The target was the putative HNH nuclease YajD from Rhodobacterales.

Target sequence: MIRKLCAAGGCSDLAEPGEPHCEYHAKRAAERRAEARAEAQRGEDAARNRRLYQDPAWKKAARLFLRKHPLCAECESVGLVEPATDVDHIEPHRGDRALFWRRSNWQPLCHPCHSRKTAREVWHSKGGCPKN

Starting minibinder sequence: MSRLERQAKKLLESLLSLSDEKIDLDPDEFIRAVSGSSGSKEDFLKTARKMAEEYNSPELYEIAEAIAKFMARRKQ

Backbone model:
């Protein structure tokens, strides 16, 4: 059976049967496709995260939560009294809507404590998950 | 102003800033009135509720109870 040449520029290898490229260039094409899928997934994750926080219901729910839990939980644990300004997700939700809206997964934090927790989570994450 | 009163004022101001209503309340006057009661838990709550009733505001009523409970807990 006569096989075609690899379609890659300057390549003199035979293409795999039924494929446009040789084994080397087919592998590189698969790698590029995998990279493109990974990039698209990261964009999708970021968009999902933005939609969760942009929901007007979230701003209202967070405000009501802070009215009921007005002191920073981290500061309170060390005997300090500091008003909370942020609703923190105790377990990072990573775009998961159910975990995002789970009231048992919320705690009140002042902005400095929230920023420190977020920084720790980003630093320890191998895959990097967008945070607010 | 005592440490407890400063902490209670800080909490009150935070809760007022979270309110949907524009509440015309002097935080210093409110805290002094509540802290000037006999210091029992029941007296703090009674004073705070009475002041909130003068404003005819359900939201201020909730805020006032939160302040009274904060002060009563810390006074123990």
């Amino acid at each position: 059976m006569i096989r075609k040449l690899c379609a890659a520029g300057g390549c003199s290898d035979l293409a795999e049967p039924g494929e446009p490229h040789c084994e080397y260039h087919a592998k590189r094409a698969a790698e590029r496709r995998a990279e493109a899928r990974a990039e698209a997934q990261r964009g999708e994750d970021a968009a999902r995260n933005r939609r969760l926080y942009q929901d007007p219901a979230w701003k209202k729910a967070a405000r009501l939560f802070l009215r009921k839990h007005p002191l920073c939980a981290e500061c309170e644990s060390v005997g300090l009294v500091e008003p909370a300004t942020d609703v923190d997700h105790i377990e990072p939700h990573r775009g998961d809507r159910a975990l995002f809206w789970r009231r048992s997964n919320w705690q009140p934090l002042c902005h400095p404590c929230h920023s420190r927790k977020t920084a720790r989570e980003v630093w320890h994450s191998k895959g990097g998950c967008p945070k607010n | 102003m005592s440490r407890l009163e400063r902490q209670a004022k800080k909490l009150l101001e935070s809760l007022l800033s979270l309110s949907d209503e524009k509440i015309d309340l002097d935080p210093d006057e409110f805290i002094r009135a509540v802290s000037g009661s006999s210091g029992s838990k029941e007296d703090f709550l009674k004073t705070a509720r009475k002041m909130a009733e003068e404003y005819n505001s359900p939201e201020l009523y909730e805020i006032a109870e939160a302040i009274a409970k904060f002060m009563a807990r810390r006074k123990q």

All structures and changes in binding described here came from prediction, not from measurement.

## Round 1: Phe70Met

Phe70Met, in the binder's fourth helix, came out behind in the prediction. The phenylalanine had rested against the target's Leu71 and Val81, whereas the methionine variant could not be placed reliably. A flexible chain may have covered this nonpolar patch less well than a broad ring. The starting design remained the template.

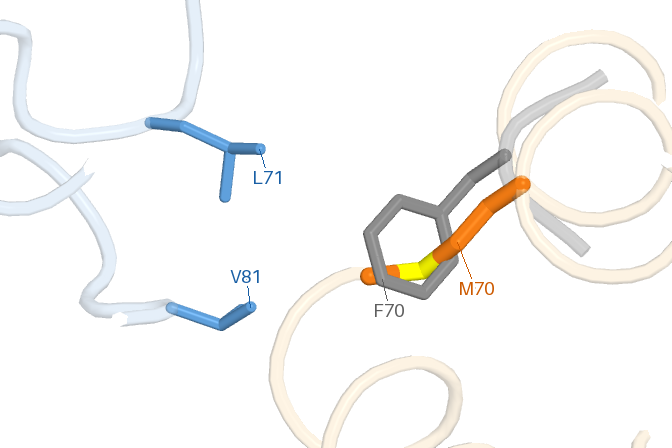
Phe70Met near the target's Leu71 and Val81, with the variant overlaid on the earlier pose, the old side chain gray, the new one orange and target residues blue. Throughout, dashed lines are the polar contacts of just the one model drawn; a bond that most other predictions lack is treated as absent in the text.

## Round 2: Leu18Lys

Leu18Lys, in the first helix, was predicted to weaken binding and was dropped. Leucine had lain against the target's Leu66 and Arg67; with lysine, the binding mode became uncertain. A positive charge was probably a poor match for a site formed by a leucine and an arginine.

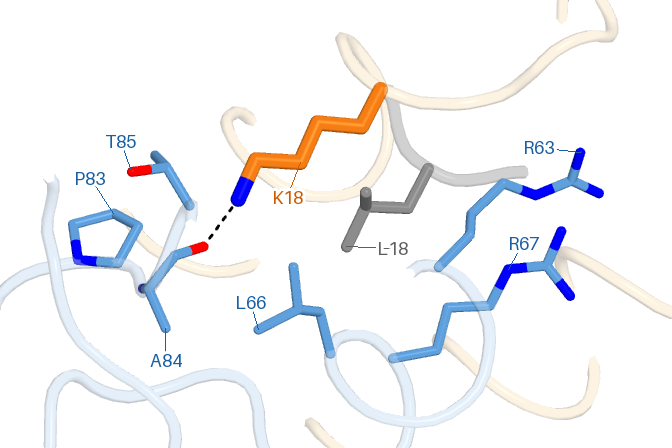
Leu18Lys with the target's Arg63, Leu66, Arg67, Pro83, Ala84 and Thr85.

## Round 3: Gln7Arg

With Gln7Arg, earlier in the same helix, predicted binding was weaker. Glutamine had touched the target's Val81, and the variant had no dependable pose. A longer, charged side chain may have sat badly beside valine, though that contact alone did not establish a cause. Gln7 stayed.

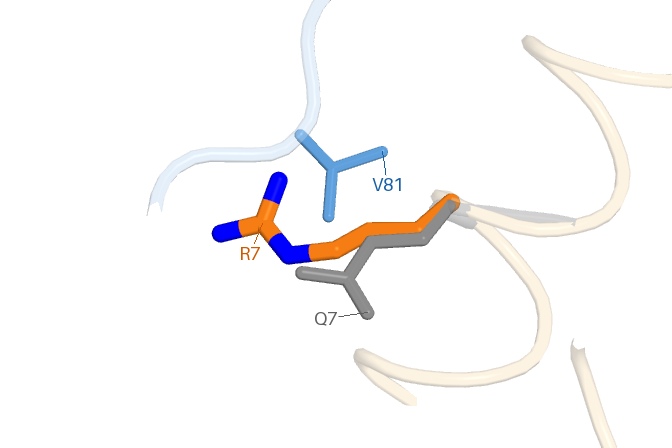
Gln7Arg beside the target's Val81, with the variant overlaid on the earlier pose.

## Round 4: Leu15Met and Glu59Met

Leu15Met in the first helix and Glu59Met in the fourth together gave a predicted loss, and neither was kept. Leu15 had contacted the target's Arg67 and Pro70, while Glu59 had lain along Arg67 and formed a salt bridge with it. The new complex was poorly defined. Removing that charge pair was a plausible cause, but the two effects could not be separated.

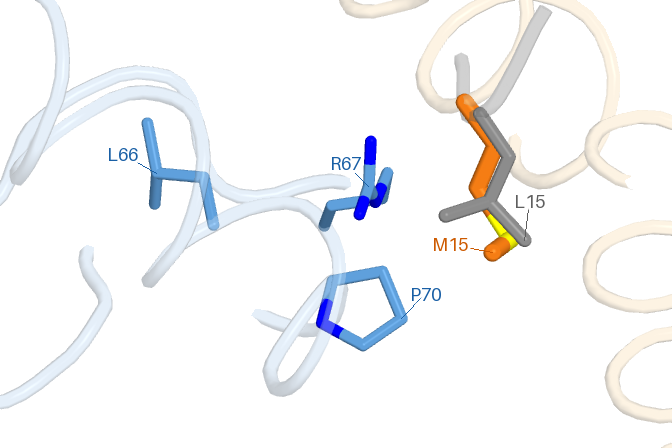
Leu15Met with the target's Leu66, Arg67 and Pro70.

## Round 5: Asp20Glu

Asp20Glu, in a binder loop, left predicted binding about the same. Aspartate had formed salt bridges with the target's Arg63 and Arg67, while glutamate only grazed Arg63. The contacts did not explain the tie, unless those bridges contributed little. The template kept Asp20.

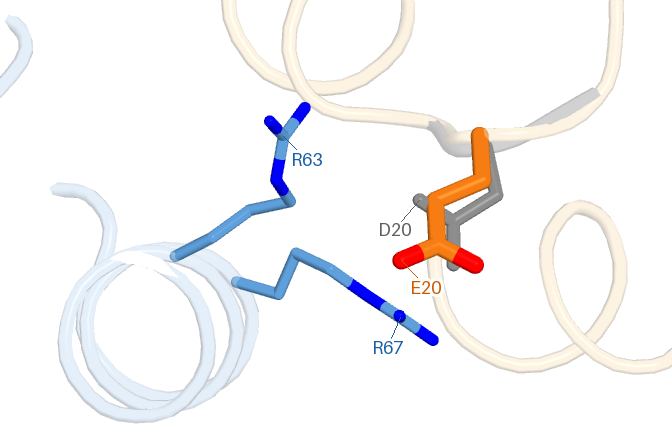
Asp20Glu with the target's Arg63 and Arg67.

## Round 6: Leu18Ala and Arg74Glu

Leu18Ala, paired with Arg74Glu in the fourth helix, came out behind in the prediction and was discarded. Leu18 had contacted the target's Leu66 and Arg67, while Arg74 had only brushed its Leu71, Glu76 and Val81. No trustworthy pose emerged. As in round 2, losing leucine's nonpolar bulk may have mattered, though a new acid near the target's Glu76 could also have hurt.

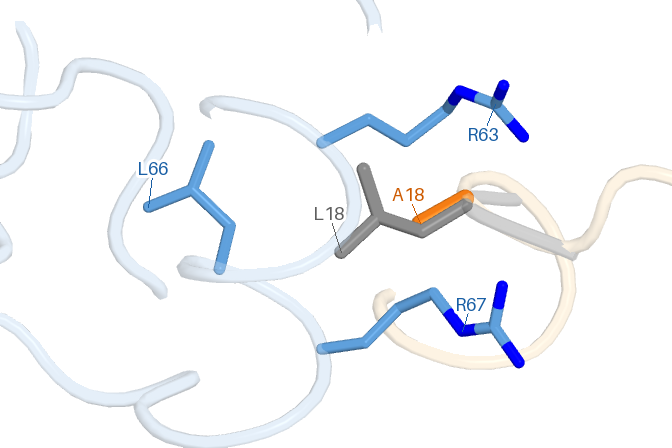
Leu18Ala with the target's Arg63, Leu66 and Arg67, the variant overlaid on the earlier pose.

## Round 7: Ala66Val

Ala66Val, in the fourth helix, was predicted to strengthen binding. Alanine had made no consistent contact, but valine reached the target's Pro70. The added nonpolar surface against the proline ring apparently outweighed the loss of contact between the binder's Leu18 and the target's Arg67. This variant became the template.

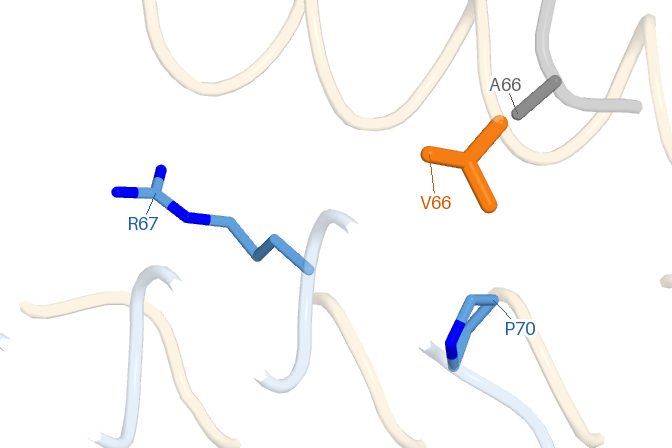
Ala66Val with the target's Arg67 and Pro70.

## Round 8: Leu11Ser

Leu11Ser, in the first helix, produced a large predicted loss. Leucine had nestled among the target's Pro70, Leu71 and Pro83, and with serine the binder found no reliable placement. A small polar side chain probably left this hydrophobic cluster unfilled. The template was unchanged.

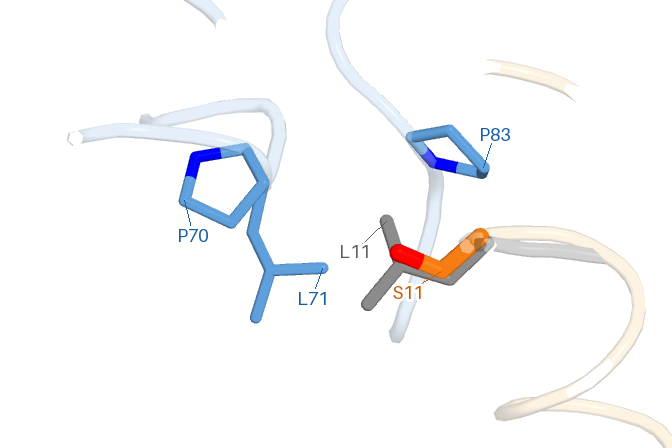
Leu11Ser with the target's Pro70, Leu71 and Pro83, the variant overlaid on the earlier pose.

## Round 9: Lys10Tyr

Predicted binding was weaker with Lys10Tyr, also in the first helix. Lysine had formed a salt bridge with the target's Glu82 and leaned on Pro83; the variant's pose was uncertain. Tyrosine can pack against proline but cannot supply a positive charge, which likely explained the result. Lys10 was retained.

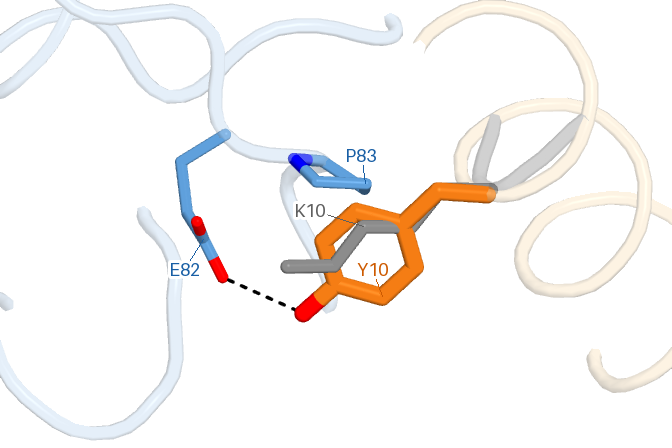
Lys10Tyr with the target's Glu82 and Pro83.

## Round 10: Leu15His and Val66Glu

Together, Leu15His and Val66Glu came out far behind in the prediction, and both were dropped. In the template, Leu15 had touched the target's Arg67 and Val66 its Pro70, but the variant could not be positioned with confidence. Glutamate may have spoiled the nonpolar contact with proline, or histidine's rigid ring may have fitted poorly. Neither could be blamed alone.

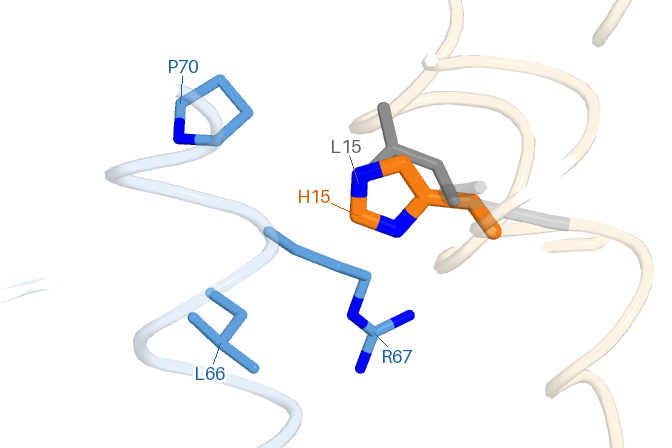
Leu15His with the target's Leu66, Arg67 and Pro70, the variant overlaid on the earlier pose.

## Round 11: Leu15Gln

Leu15Gln brought a large predicted gain. Where leucine had merely rested against the target's Arg67, glutamine formed hydrogen bonds to that residue and to the backbone of the target's Leu66. The binder's Ile63 and Val66 also gained contact with Arg67.

Glutamine's flexible chain ends in an amide that can both donate and accept hydrogen bonds, which probably suited these polar partners. Methionine lacks that group and histidine has a different geometry, although both had been tried only alongside other substitutions. Gln15 entered the template.

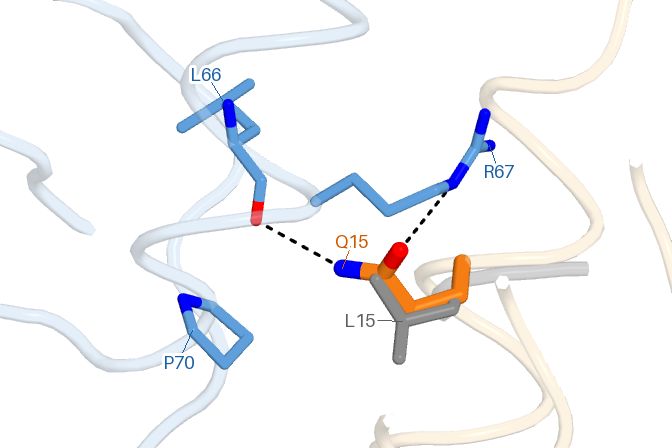
Leu15Gln with the target's Leu66, Arg67 and Pro70.

## Round 12: Leu11Ile and Val66Trp

The combination of Leu11Ile and Val66Trp came out ahead in the prediction, and both were carried forward. Leu11 had touched the target's Pro70, Leu71 and Pro83, whereas isoleucine kept only Leu71. At binder position 66, valine's contacts with the target's Arg67 and Pro70 gave way to tryptophan's with Pro70 and Leu71.

Elsewhere, the binder's Gln15 added a backbone hydrogen bond with the target's Arg67 and contact with Pro70. The binder's Glu62 settled against Arg67, while its Phe70 lost contact with the target's Leu71. The broad tryptophan ring may have covered surface that its neighbors gave up, but neither substitution could be credited separately.

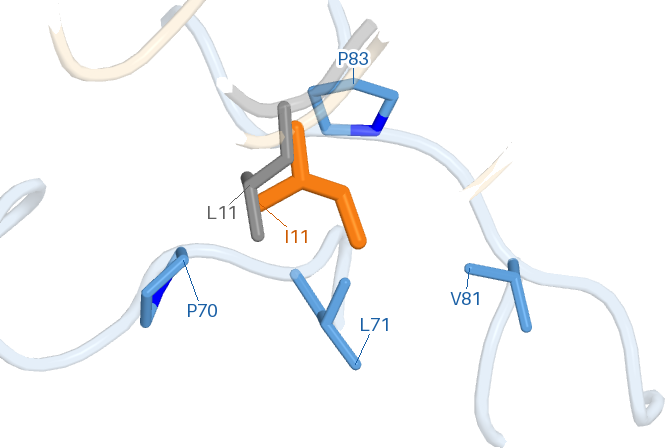
Leu11Ile with the target's Pro70, Leu71, Val81 and Pro83.

## Round 13: Lys10Arg

Lys10Arg made no real difference to predicted binding. Like lysine, arginine paired with the target's Glu82 and lay against Pro83. Alongside the tyrosine result, this suggested that either long, positive side chain would serve. The template kept lysine.

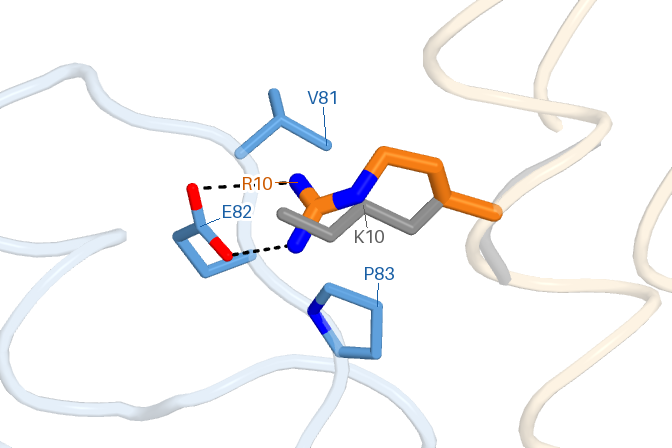
Lys10Arg with the target's Val81, Glu82 and Pro83.

## Round 14: Ile11Met

Ile11Met was predicted to weaken binding sharply and was not adopted. Isoleucine had contacted the target's Leu71, but methionine met Pro83 instead, and the binder shifted. The binder's Arg3 and Gln7 gained hydrogen bonds to the backbone of the target's Val81, and Arg3 formed a salt bridge with Glu82. Meanwhile, Gln7 lost its packing against Val81, and the binder's Lys10 and Ser14 lost theirs against Pro83.

The new polar contacts evidently did not compensate. Given the serine result too, this position seemed to need a branched hydrophobic side chain to seat the helix.

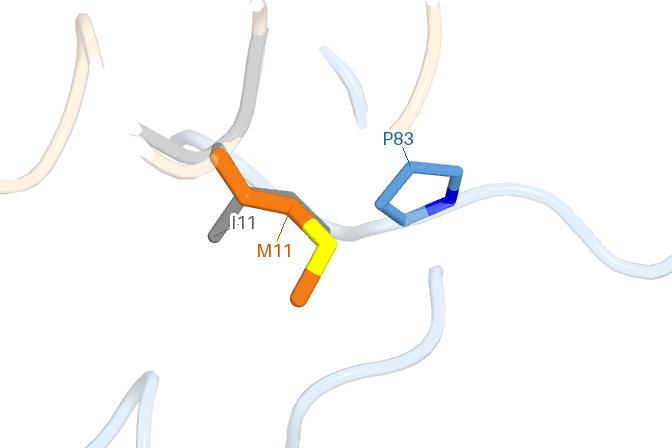
Ile11Met beside the target's Pro83, with the old binder overlaid on the new pose.

## Round 15: Asp20Glu

Asp20Glu, repeated on the current template, again came out about level in the prediction. Aspartate had formed a salt bridge with the target's Arg63, which glutamate kept while adding some packing against it. The loop appeared to tolerate either acid, and Asp20 stayed.

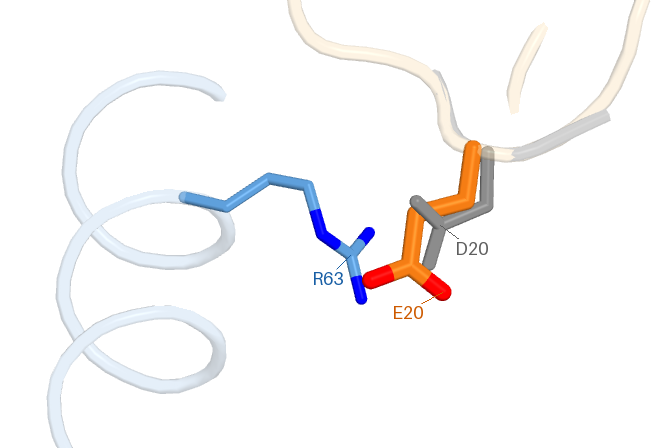
Asp20Glu with the target's Arg63.

## Round 16: Ser17Ala

Predicted binding was essentially unchanged by Ser17Ala, in the first helix. Neither side chain made lasting contact with the target, which probably explained the indifference. The substitution was not carried forward.

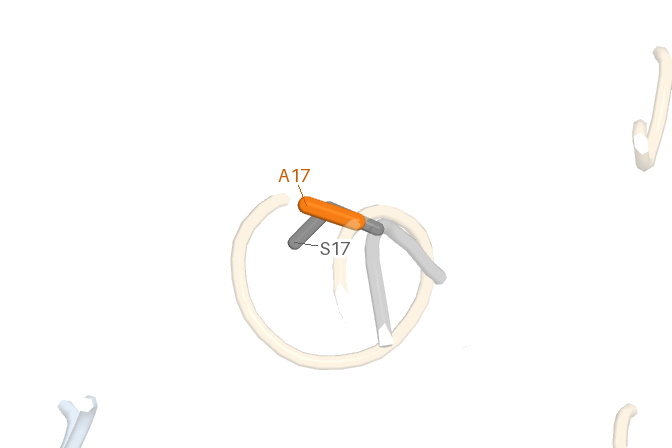
Ser17Ala, with no target residue close enough to be drawn.

## The final design and the target's preferences

The best design was the template from round 12, carrying Leu11Ile, Leu15Gln and Ala66Trp relative to the start. Its predicted binding was far stronger than the starting design's, and its interface was modelled with confidence.

Final sequence: MSRLERQAKKILESQLSLSDEKIDLDPDEFIRAVSGSSGSKEDFLKTARKMAEEYNSPELYEIAEWIAKFMARRKQ

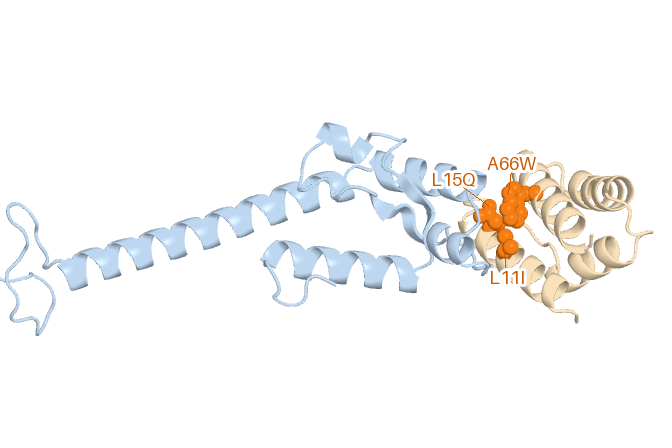
The whole final complex, with the target pale blue, the binder pale orange and side chains that differ from the start as orange spheres.

The predictions favored nonpolar cover over the target's Pro70, Leu71 and Val81. That meant a branched leucine or isoleucine at binder position 11, valine or tryptophan at 66, and phenylalanine at 70, with tryptophan and isoleucine tested only together. Leucine was also preferred at binder position 18, against the target's Leu66.

Beside that patch, the predictions favored matched polar partners. Glutamine at binder position 15, hydrogen bonding to the target's Leu66 backbone and Arg67, gave the clearest gain. Binder position 10 suited lysine or arginine opposite the target's Glu82. The binder's Asp20, Glu59 and Glu62 paired with the target's Arg63, Arg67 and Lys68, respectively, though the individual worth of these bridges was not established.

The predictions argued most strongly against serine or methionine at binder position 11, and also against arginine at 7, tyrosine at 10, lysine at 18 and methionine at 70. Removing the acid at 59 or adding one at 66 remained suspect, since each lost ground only as part of a pair.